Substitutions in a minibinder against a DUF2171 domain-containing protein

The target was a bacterial DUF2171 domain-containing protein.

Target sequence: MVDTSRIKEHMPVVGSDGGHVGTVDHLDGQRIKLTASDPDAGGHHHFIHIDSIASIEGGQVRLNRTTAQAKDEWATA

Starting binder sequence: SSHRYIMVELRRGREVLVMSLEGPVAGLFIYREEGGVRRLLRAVNVEVSPDISVEEIIRMIRDRLRERGVDVSEEDFNEVMEMFRRAFRASQ

Structure prediction before any mutation:
């Protein structure tokens, strides 16, 4: 059970492999909305489901999937 | 944010299939559940417009499953999507 109250604006989101996925904008329901300004965002917001989170520690969100898998699974808006 | 929220679940033993619509995102999620703990195995997600039809959402999810090589039996897919249709219509 991940404590989603620890998710804060500007936190980096990384894959299980340590790769950069994005930057937290805010928690939007069951999904983290990532900033469009992040270098990997291509100018779009992306959404990561909270069940993809392995841990929230050290000021970052670490996912339970690799960076490539996370970007394969994320929604773009 | 007053996003639409719909979530339906189909359980098959230790596997749980969840179809959801939350705001601009629809998703199909495959979990494995053991000892009361649910682990996300695979997911597909698609962006949807506010006025999208339920049938278009289902088609987009089916296409994304195929595109990503995610295996869901036809029987289970049809069953969870019928649950989703009913929930979607009830939310109108």
């Amino acid at each position: 059970m991940v404590d989603t109250s620890r998710i804060k604006e500007h936190m980096p989101v990384v894959g299980s492999d340590g790769g950069h996925v994005g930057t937290v904008d805010h928690l939007d329901g069951q999904r983290i909305k990532l900033t469009a300004s992040d270098p990997d965002a291509g100018g779009h917001h992306h959404f990561i489901h909270i069940d993809s989170i392995a841990s929230i520690e050290g000021g970052q969100v670490r996912l339970n999937r690799t960076t490539a898998q996370a970007k394969d699974e994320w929604a773009t808006a | 944010s007053s996003h639409r929220y719909i979530m339906v679940e189909l359980r098959r033993g230790r596997e749980v299939l969840v179809m959801s619509l939350e705001g601009p995102v629809a998703g199909l999620f495959i979990y494995r559940e053991e000892g009361g703990v649910r682990r996300l195995l695979r997911a597909v997600n698609v962006e949807v417009s506010p006025d999208i039809s339920v049938e278009e959402i289902i088609r987009m999810i089916r296409d994304r499953l195929r595109e990503r090589g995610v295996d869901v039996s036809e029987e289970d897919f049809n069953e969870v999507m019928e649950m989703f249709r009913r929930a979607f219509r009830a939310s109108q």

All structures and effects on binding described here were computed, and none was measured.

1. The first candidate changed binder asparagine 45 to glutamine, in strand 4. Asn45 had hydrogen-bonded to target Arg31 and the backbone of Glu73, and rested against Ala75. The predicted verdict was stabilizing for binding, and this candidate became the parent, the design on which further substitutions were made. Gln45 kept the same partners, while binder Ala43 gained contact with target Glu73. The extra methylene may have let the amide reach its partners with the strand better seated.

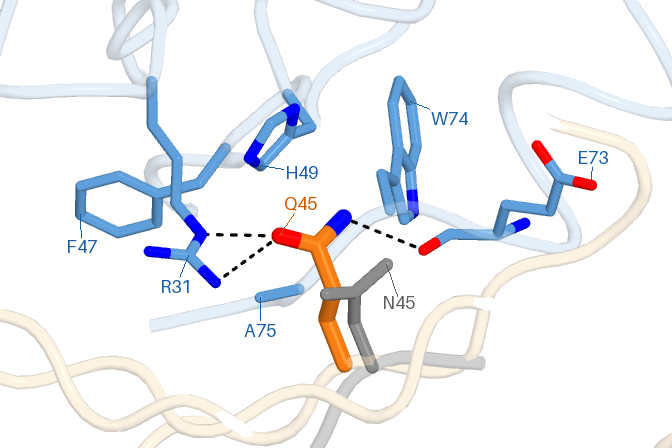
Asparagine 45 to glutamine, with the old side chain in gray, the new one in orange, and target residues including Arg31, Glu73 and Ala75 in blue. Throughout, dashed lines are the polar contacts of just the one model drawn; only those that persist from model to model count as bonds in the text.

2. This candidate combined glutamine 45 to phenylalanine with valine 46 to tyrosine. Gln45 had hydrogen-bonded to target Arg31 and Glu73, whereas Val46 only grazed Ala75. The pair was flagged as probably far looser than the parent and was dropped. The binder could no longer be placed reliably on the target. Losing the amide's hydrogen bonds or crowding the strand with aromatic rings could each have been responsible.

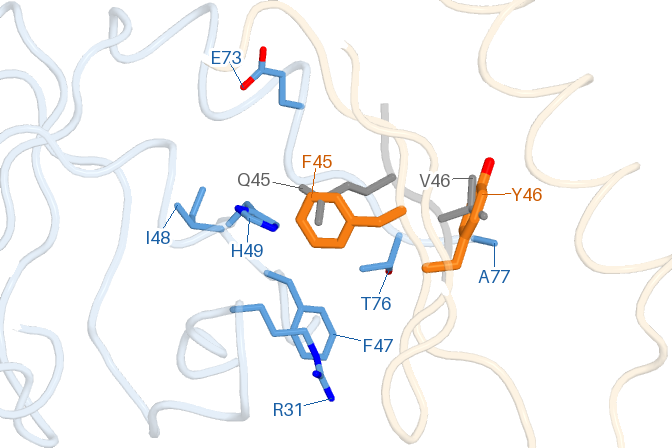
Glutamine 45 to phenylalanine and valine 46 to tyrosine, with target Arg31, Phe47, His49 and Glu73.

3. Arginine 14 to valine, in a binder loop, came with glutamate 47 to lysine, in strand 4. Arg14 had no consistent contact with the target, and Glu47 lay against target Ala77. For predicted binding, the pair was beneficial, and both substitutions were carried forward. Val14 also lacked a steady partner and Lys47 still touched Ala77, so the contacts did not explain the gain or show which substitution supplied it.

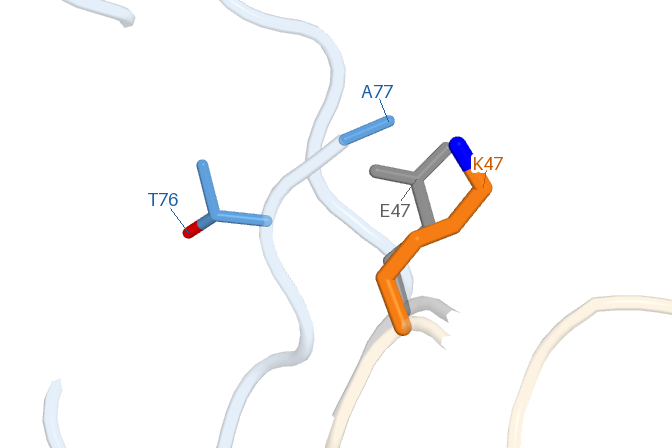
Glutamate 47 to lysine, with target Thr76 and Ala77.

4. In the binder's first helix, arginine 64 to methionine replaced a residue that only brushed target Trp74. Here the substitution sharply lowered predicted binding, and the parent stayed. Met64 made no lasting target contact, and binder Val25 lost its packing against target Phe47. The positive charge may have mattered at a distance, either by attracting the target's acidic residues or by supporting the binder's own fold.

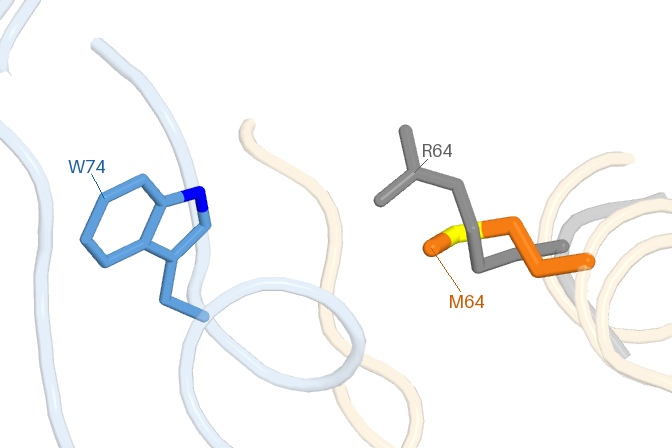
Arginine 64 to methionine, with target Trp74.

5. Phenylalanine 29 to threonine removed a ring in strand 3 that had leaned on target His49. All told, this candidate was predicted to bind much more weakly and was set aside. Thr29 still touched His49, and binder Gln45 gained contacts with target Arg31 and Phe47, but binder Glu22 and Ala43 lost their hydrogen bonds to target Gln30 and Glu73, respectively. A small, branched side chain probably filled the ring's space poorly and let the interface shift.

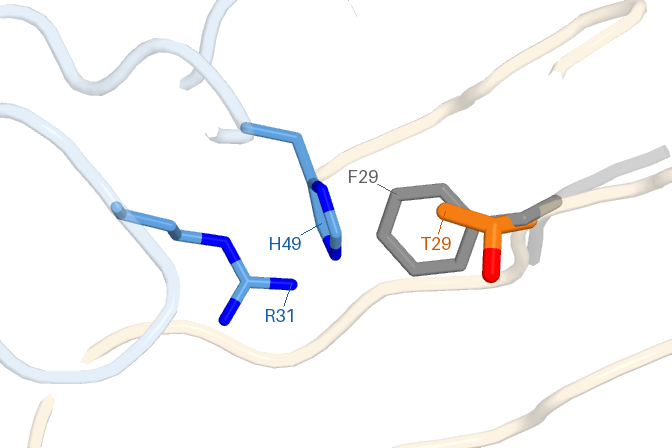
Phenylalanine 29 to threonine, with target Arg31 and His49.

6. Leucine 40 to phenylalanine was paired with arginine 42 to glutamate, both in strand 4. Leu40 had nestled against target Asp51 and Arg65, with a backbone hydrogen bond to the latter, and Arg42 had formed salt bridges with target Asp72 and Glu73. The computed verdict was strongly destabilizing for binding, and neither was kept. No dependable bound arrangement emerged. A carboxylate facing acidic residues was a plausible cause, although the bulkier ring could also have contributed.

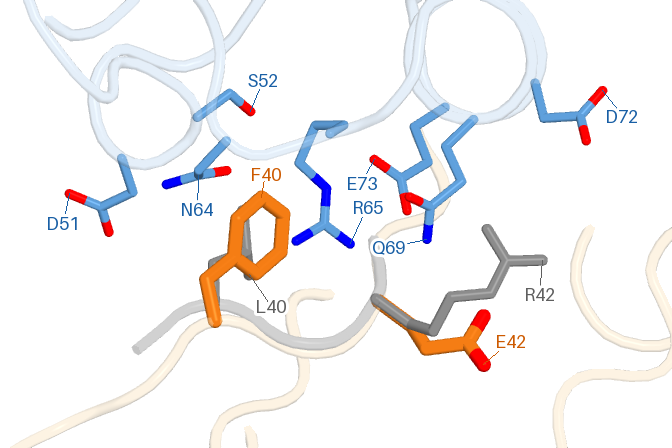
Leucine 40 to phenylalanine and arginine 42 to glutamate, with target Asp51, Arg65, Asp72 and Glu73.

7. Tyrosine 31 to histidine altered a strand 3 residue that both hydrogen-bonded to target Asp51 and lay against it. The candidate was flagged as probably looser than the parent, which was retained. His31 kept the hydrogen bond but not the packing, and binder Gln45 gained a bond to the backbone of target Phe47. The smaller ring apparently supplied a polar partner without covering as much surface.

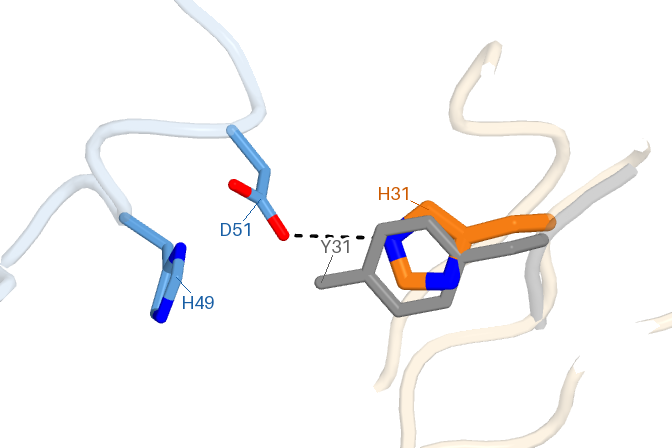
Tyrosine 31 to histidine, with target His49 and Asp51.

8. In strand 2, serine 20 to glutamate lengthened a side chain that had scarcely reached target Arg31. For modelled binding to the target, the substitution was beneficial, and this candidate became the parent. Glu20 formed a salt bridge with Arg31, which already paired with binder Glu22. Added reach and negative charge likely turned a marginal contact into a useful one.

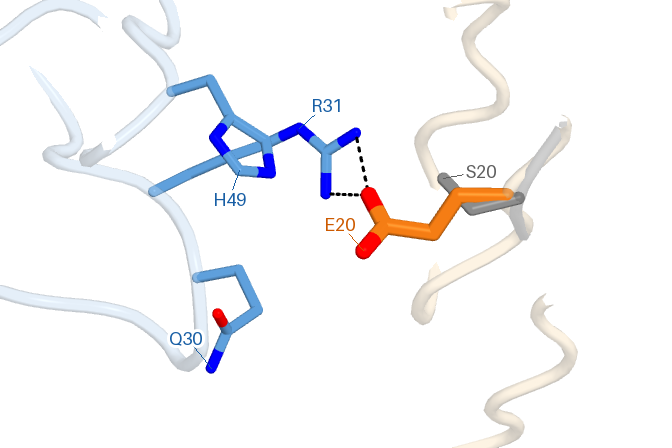
Serine 20 to glutamate, with target Gln30, Arg31 and His49.

9. Alanine 43 to asparagine was combined with lysine 47 to glutamate, in strand 4. Ala43 had touched target Glu73 and bonded to it through the backbone, while Lys47 rested on target Ala77. Here the pair kept predicted binding about steady, and the parent stayed. Asn43 still touched and hydrogen-bonded to Glu73, Glu47 still met Ala77, and binder Gln45 gained a bond to the backbone of target Phe47. The new residues seemed largely to do the work of the old ones.

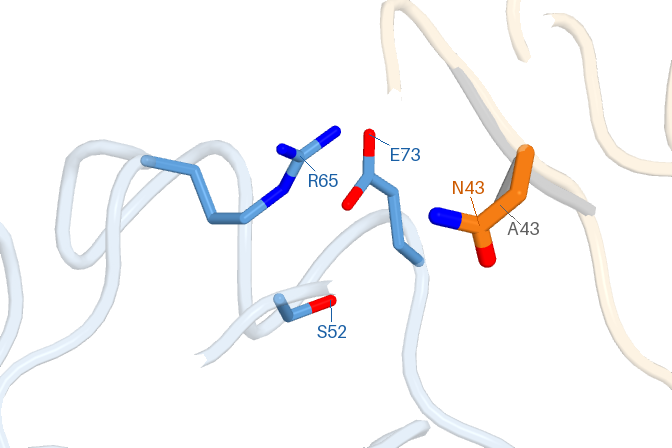
Alanine 43 to asparagine, with target Ser52, Arg65 and Glu73.

10. Alanine 43 to glutamine put a longer amide where the methyl group had met target Glu73. All told, the candidate was expected to bind much as the parent did and was not adopted. Gln43 hydrogen-bonded to target Ser52 and Glu73, and binder Gln45 to the backbone of target Phe47, but binder Arg42 lost its salt bridge to Glu73. The gains may have been offset by neighbours competing for the same carboxylate.

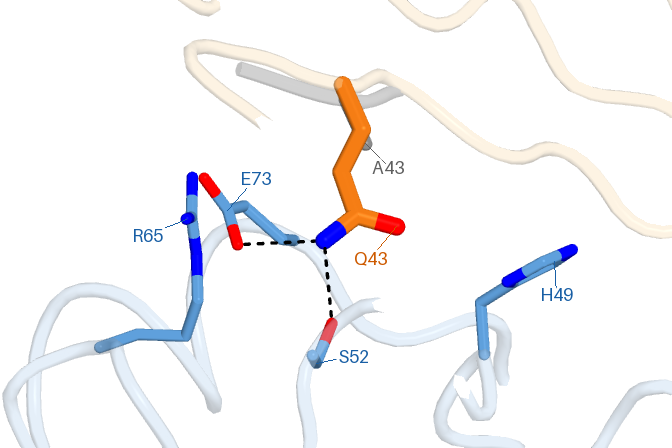
Alanine 43 to glutamine, with target Ser52 and Glu73.

11. Tyrosine 31 to glutamine exchanged the ring that had covered and hydrogen-bonded to target Asp51 for a flexible amide. The predicted verdict was destabilizing for binding, so tyrosine remained. Like histidine, Gln31 preserved the hydrogen bond and lost the packing. Together, these candidates suggested that tyrosine's close fit mattered beyond its ability to donate a hydrogen bond.

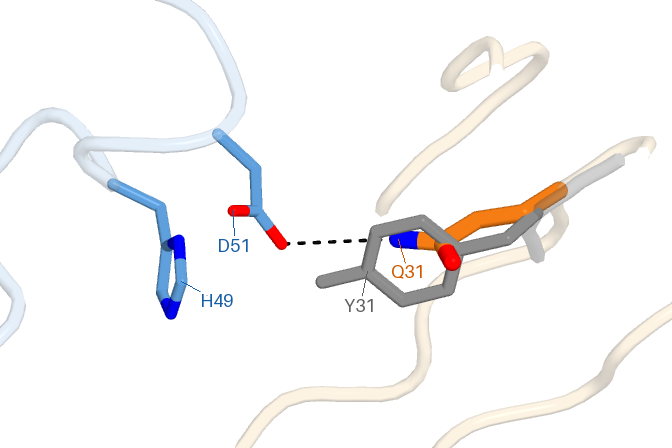
Tyrosine 31 to glutamine, with target His49 and Asp51.

12. Leucine 41 to phenylalanine enlarged a strand 4 residue that, in the parent, made only glancing contact with target Arg65 and Glu73. It was flagged as probably indistinguishable from the parent and was not kept. Phe41 made backbone hydrogen bonds to target Arg65 and Gln69. Such bonds do not use the ring, which may explain why the choice between these hydrophobic side chains mattered little.

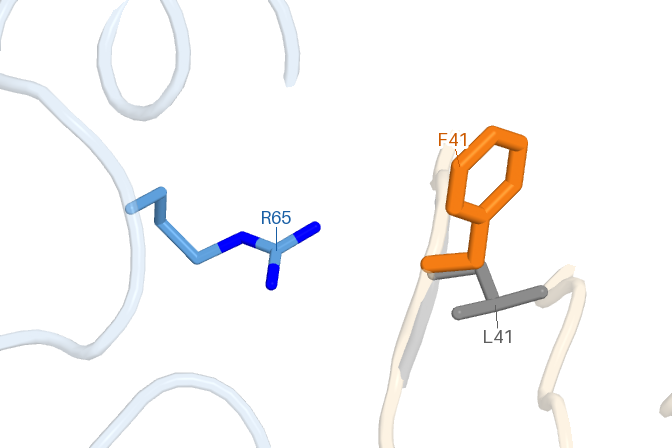
Leucine 41 to phenylalanine, with target Arg65.

13. Valine 25 to alanine trimmed a strand 3 side chain that had sat against target Arg31, Phe47 and Ala75. For predicted binding, this was inconsequential, and the parent stood. Ala25 retained only Arg31, but binder Pro24 now touched target Phe47 and binder Gln45 bonded to that residue's backbone. These contacts may have compensated for the lost packing.

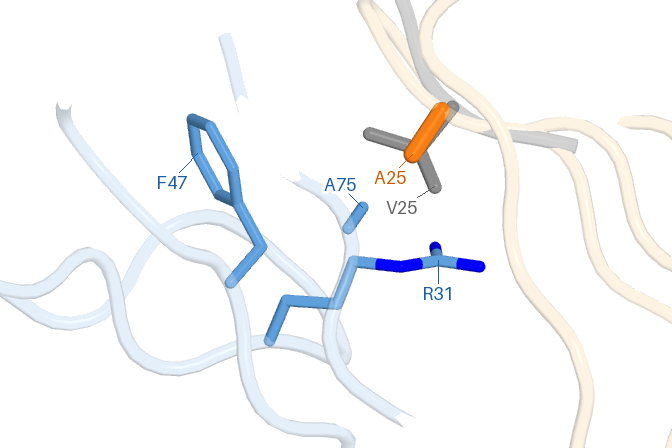
Valine 25 to alanine, with target Arg31, Phe47 and Ala75.

14. Glutamate 22 to leucine came next, in strand 2. Glu22 had lain along target Gly29 and Gln30, hydrogen-bonded to the Gln30 backbone and formed a salt bridge with Arg31. Here the substitution greatly lowered computed binding and was rejected. Leu22 merely rested against Arg31. Since leucine's side chain can neither pair charges nor accept a hydrogen bond, the binder probably lost its hold on this target loop.

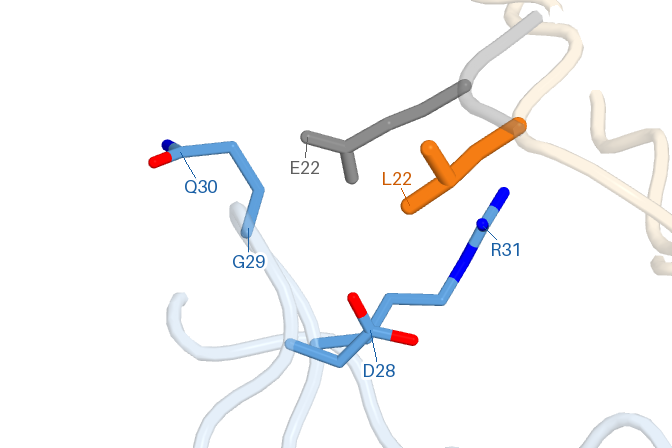
Glutamate 22 to leucine, with target Asp28, Gly29, Gln30 and Arg31.

15. Arginine 42 to serine, in strand 4, accompanied arginine 68 to asparagine, in helix 1. Arg42 had paired with target Asp72 and Glu73, while Arg68 held Asp72 through a salt bridge, packing and a hydrogen bond to its backbone. All told, the candidate was predicted to bind far more weakly and was discarded. Its position on the target was too uncertain to assign contacts. Removing positive charge opposite this acidic helix was the likely cause, though each substitution's share was unknown.

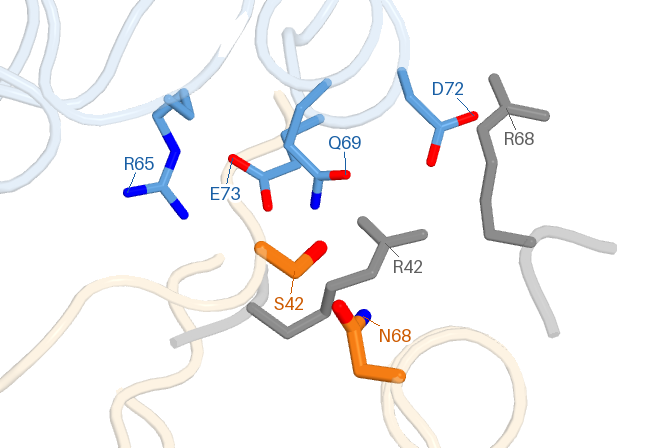
Arginine 42 to serine and arginine 68 to asparagine, laid onto the parent's pose, with target Arg65, Gln69, Asp72 and Glu73.

16. Arginine 68 to aspartate, made alone, reversed the charge of the helix residue that held target Asp72. The modelled verdict was severely destabilizing for binding, and Arg68 stayed. Again no trustworthy complex was obtained, even with binder Arg42 present. A short, acidic side chain would be expected both to forfeit the salt bridge and to repel Asp72.

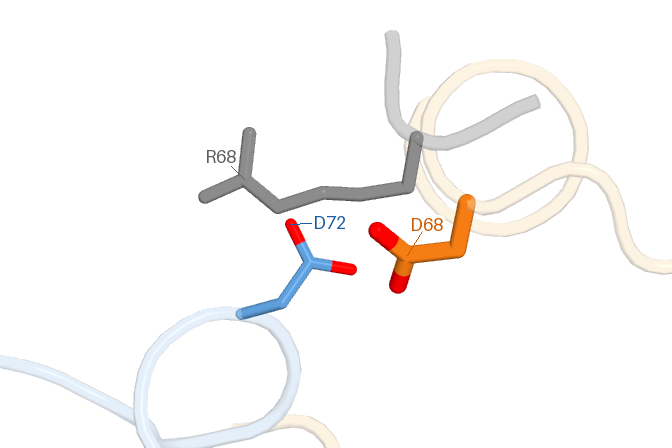
Arginine 68 to aspartate, laid onto the parent's pose, with target Asp72.

17. Lysine 47 to glutamate, this time alone, restored the starting residue at the binder position touching target Ala77. It was flagged as probably no different from the parent, which kept its lysine. Glu47 made the same contact, so charge seemed unimportant here. This pointed to arginine 14 to valine as the source of the third candidate's gain, although the parent had since acquired Glu20 and no contact explained such an effect.

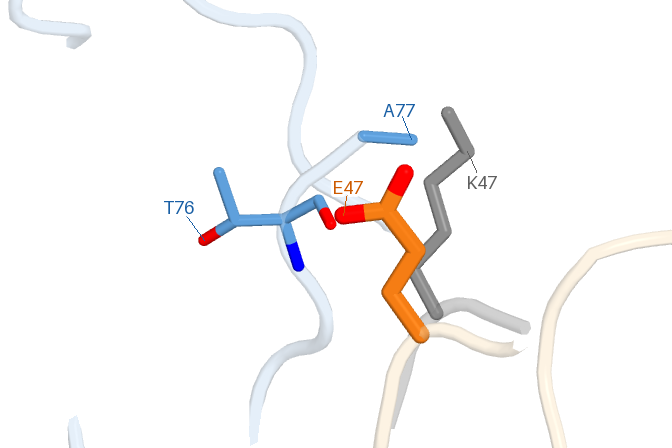
Lysine 47 to glutamate, with target Thr76 and Ala77.

18. Valine 25 to tryptophan placed a large ring where valine had met target Arg31, Phe47 and Ala75. For computed binding, the substitution was of little consequence, and valine was retained. Trp25 kept those partners and extended to target Thr76 and Ala77. With alanine also tolerated, the position appeared to have room for very different sizes without rewarding extra contact.

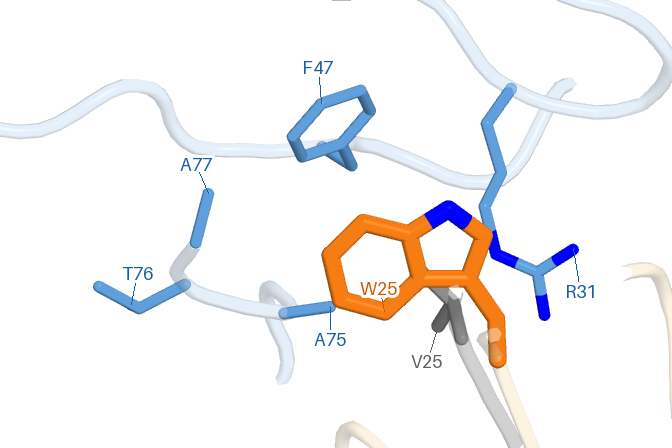
Valine 25 to tryptophan, with target Arg31, Phe47, Ala75, Thr76 and Ala77.

19. Arginine 64 to lysine changed the helix 1 residue that lightly touched target Trp74. Here the substitution held predicted binding roughly steady, and the parent was unchanged. Lys64, like Met64 before it, had no persistent target contact. Because lysine was tolerated and methionine was not, positive charge probably mattered more than touching Trp74.

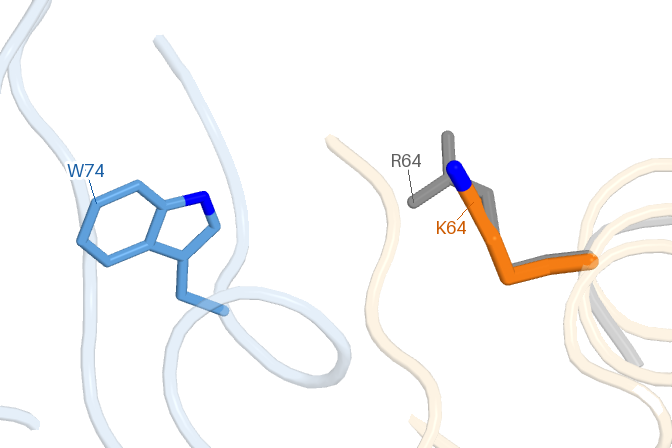
Arginine 64 to lysine, with target Trp74.

The best design overall was the eighth candidate, which carried asparagine 45 to glutamine, arginine 14 to valine, glutamate 47 to lysine and serine 20 to glutamate. It was predicted to bind far better than the starting design, and its interface was modelled with confidence.

Final binder sequence: SSHRYIMVELRRGVEVLVMELEGPVAGLFIYREEGGVRRLLRAVQVKVSPDISVEEIIRMIRDRLRERGVDVSEEDFNEVMEMFRRAFRASQ

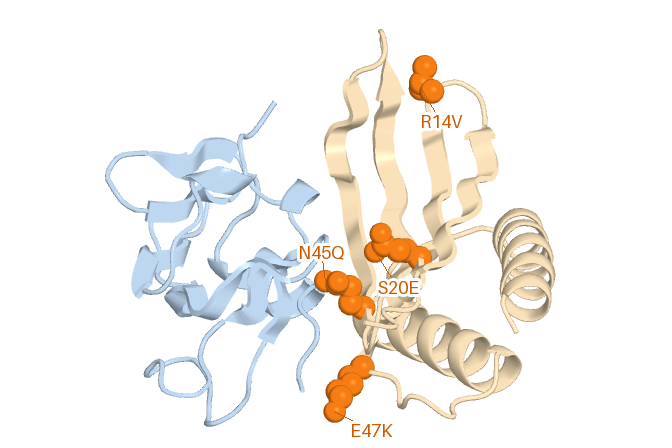
The final complex, with the target in pale blue, the binder in pale orange and the side chains that differ from the start as orange spheres.

The predictions favored a binder that complemented the target's charges. Target Arg31 was best met by glutamates at binder positions 20 and 22, with a glutamine at 45 linking it to the backbone of target Glu73. The acidic target residues Asp72 and Glu73 were best met by binder arginines at 42 and 68, although position 42 was never changed alone. A positive residue, arginine or lysine, was also preferred at binder position 64.

For packing, the predictions favored binder Phe29 against target His49 and binder Tyr31 against target Asp51. Binder Leu40 sat against target Asp51 and Arg65, and binder Val14 may have helped without steady contact, but neither was tested separately. Binder positions 25, 41, 43 and 47 tolerated the alternatives tried, and added contacts there brought no clear predicted gain. The changes to avoid were a hydrophobic residue in place of Glu22, smaller polar residues at 29 or 31, loss or reversal of the positive charges at 42, 64 and 68, and aromatic rings at 45 and 46 together.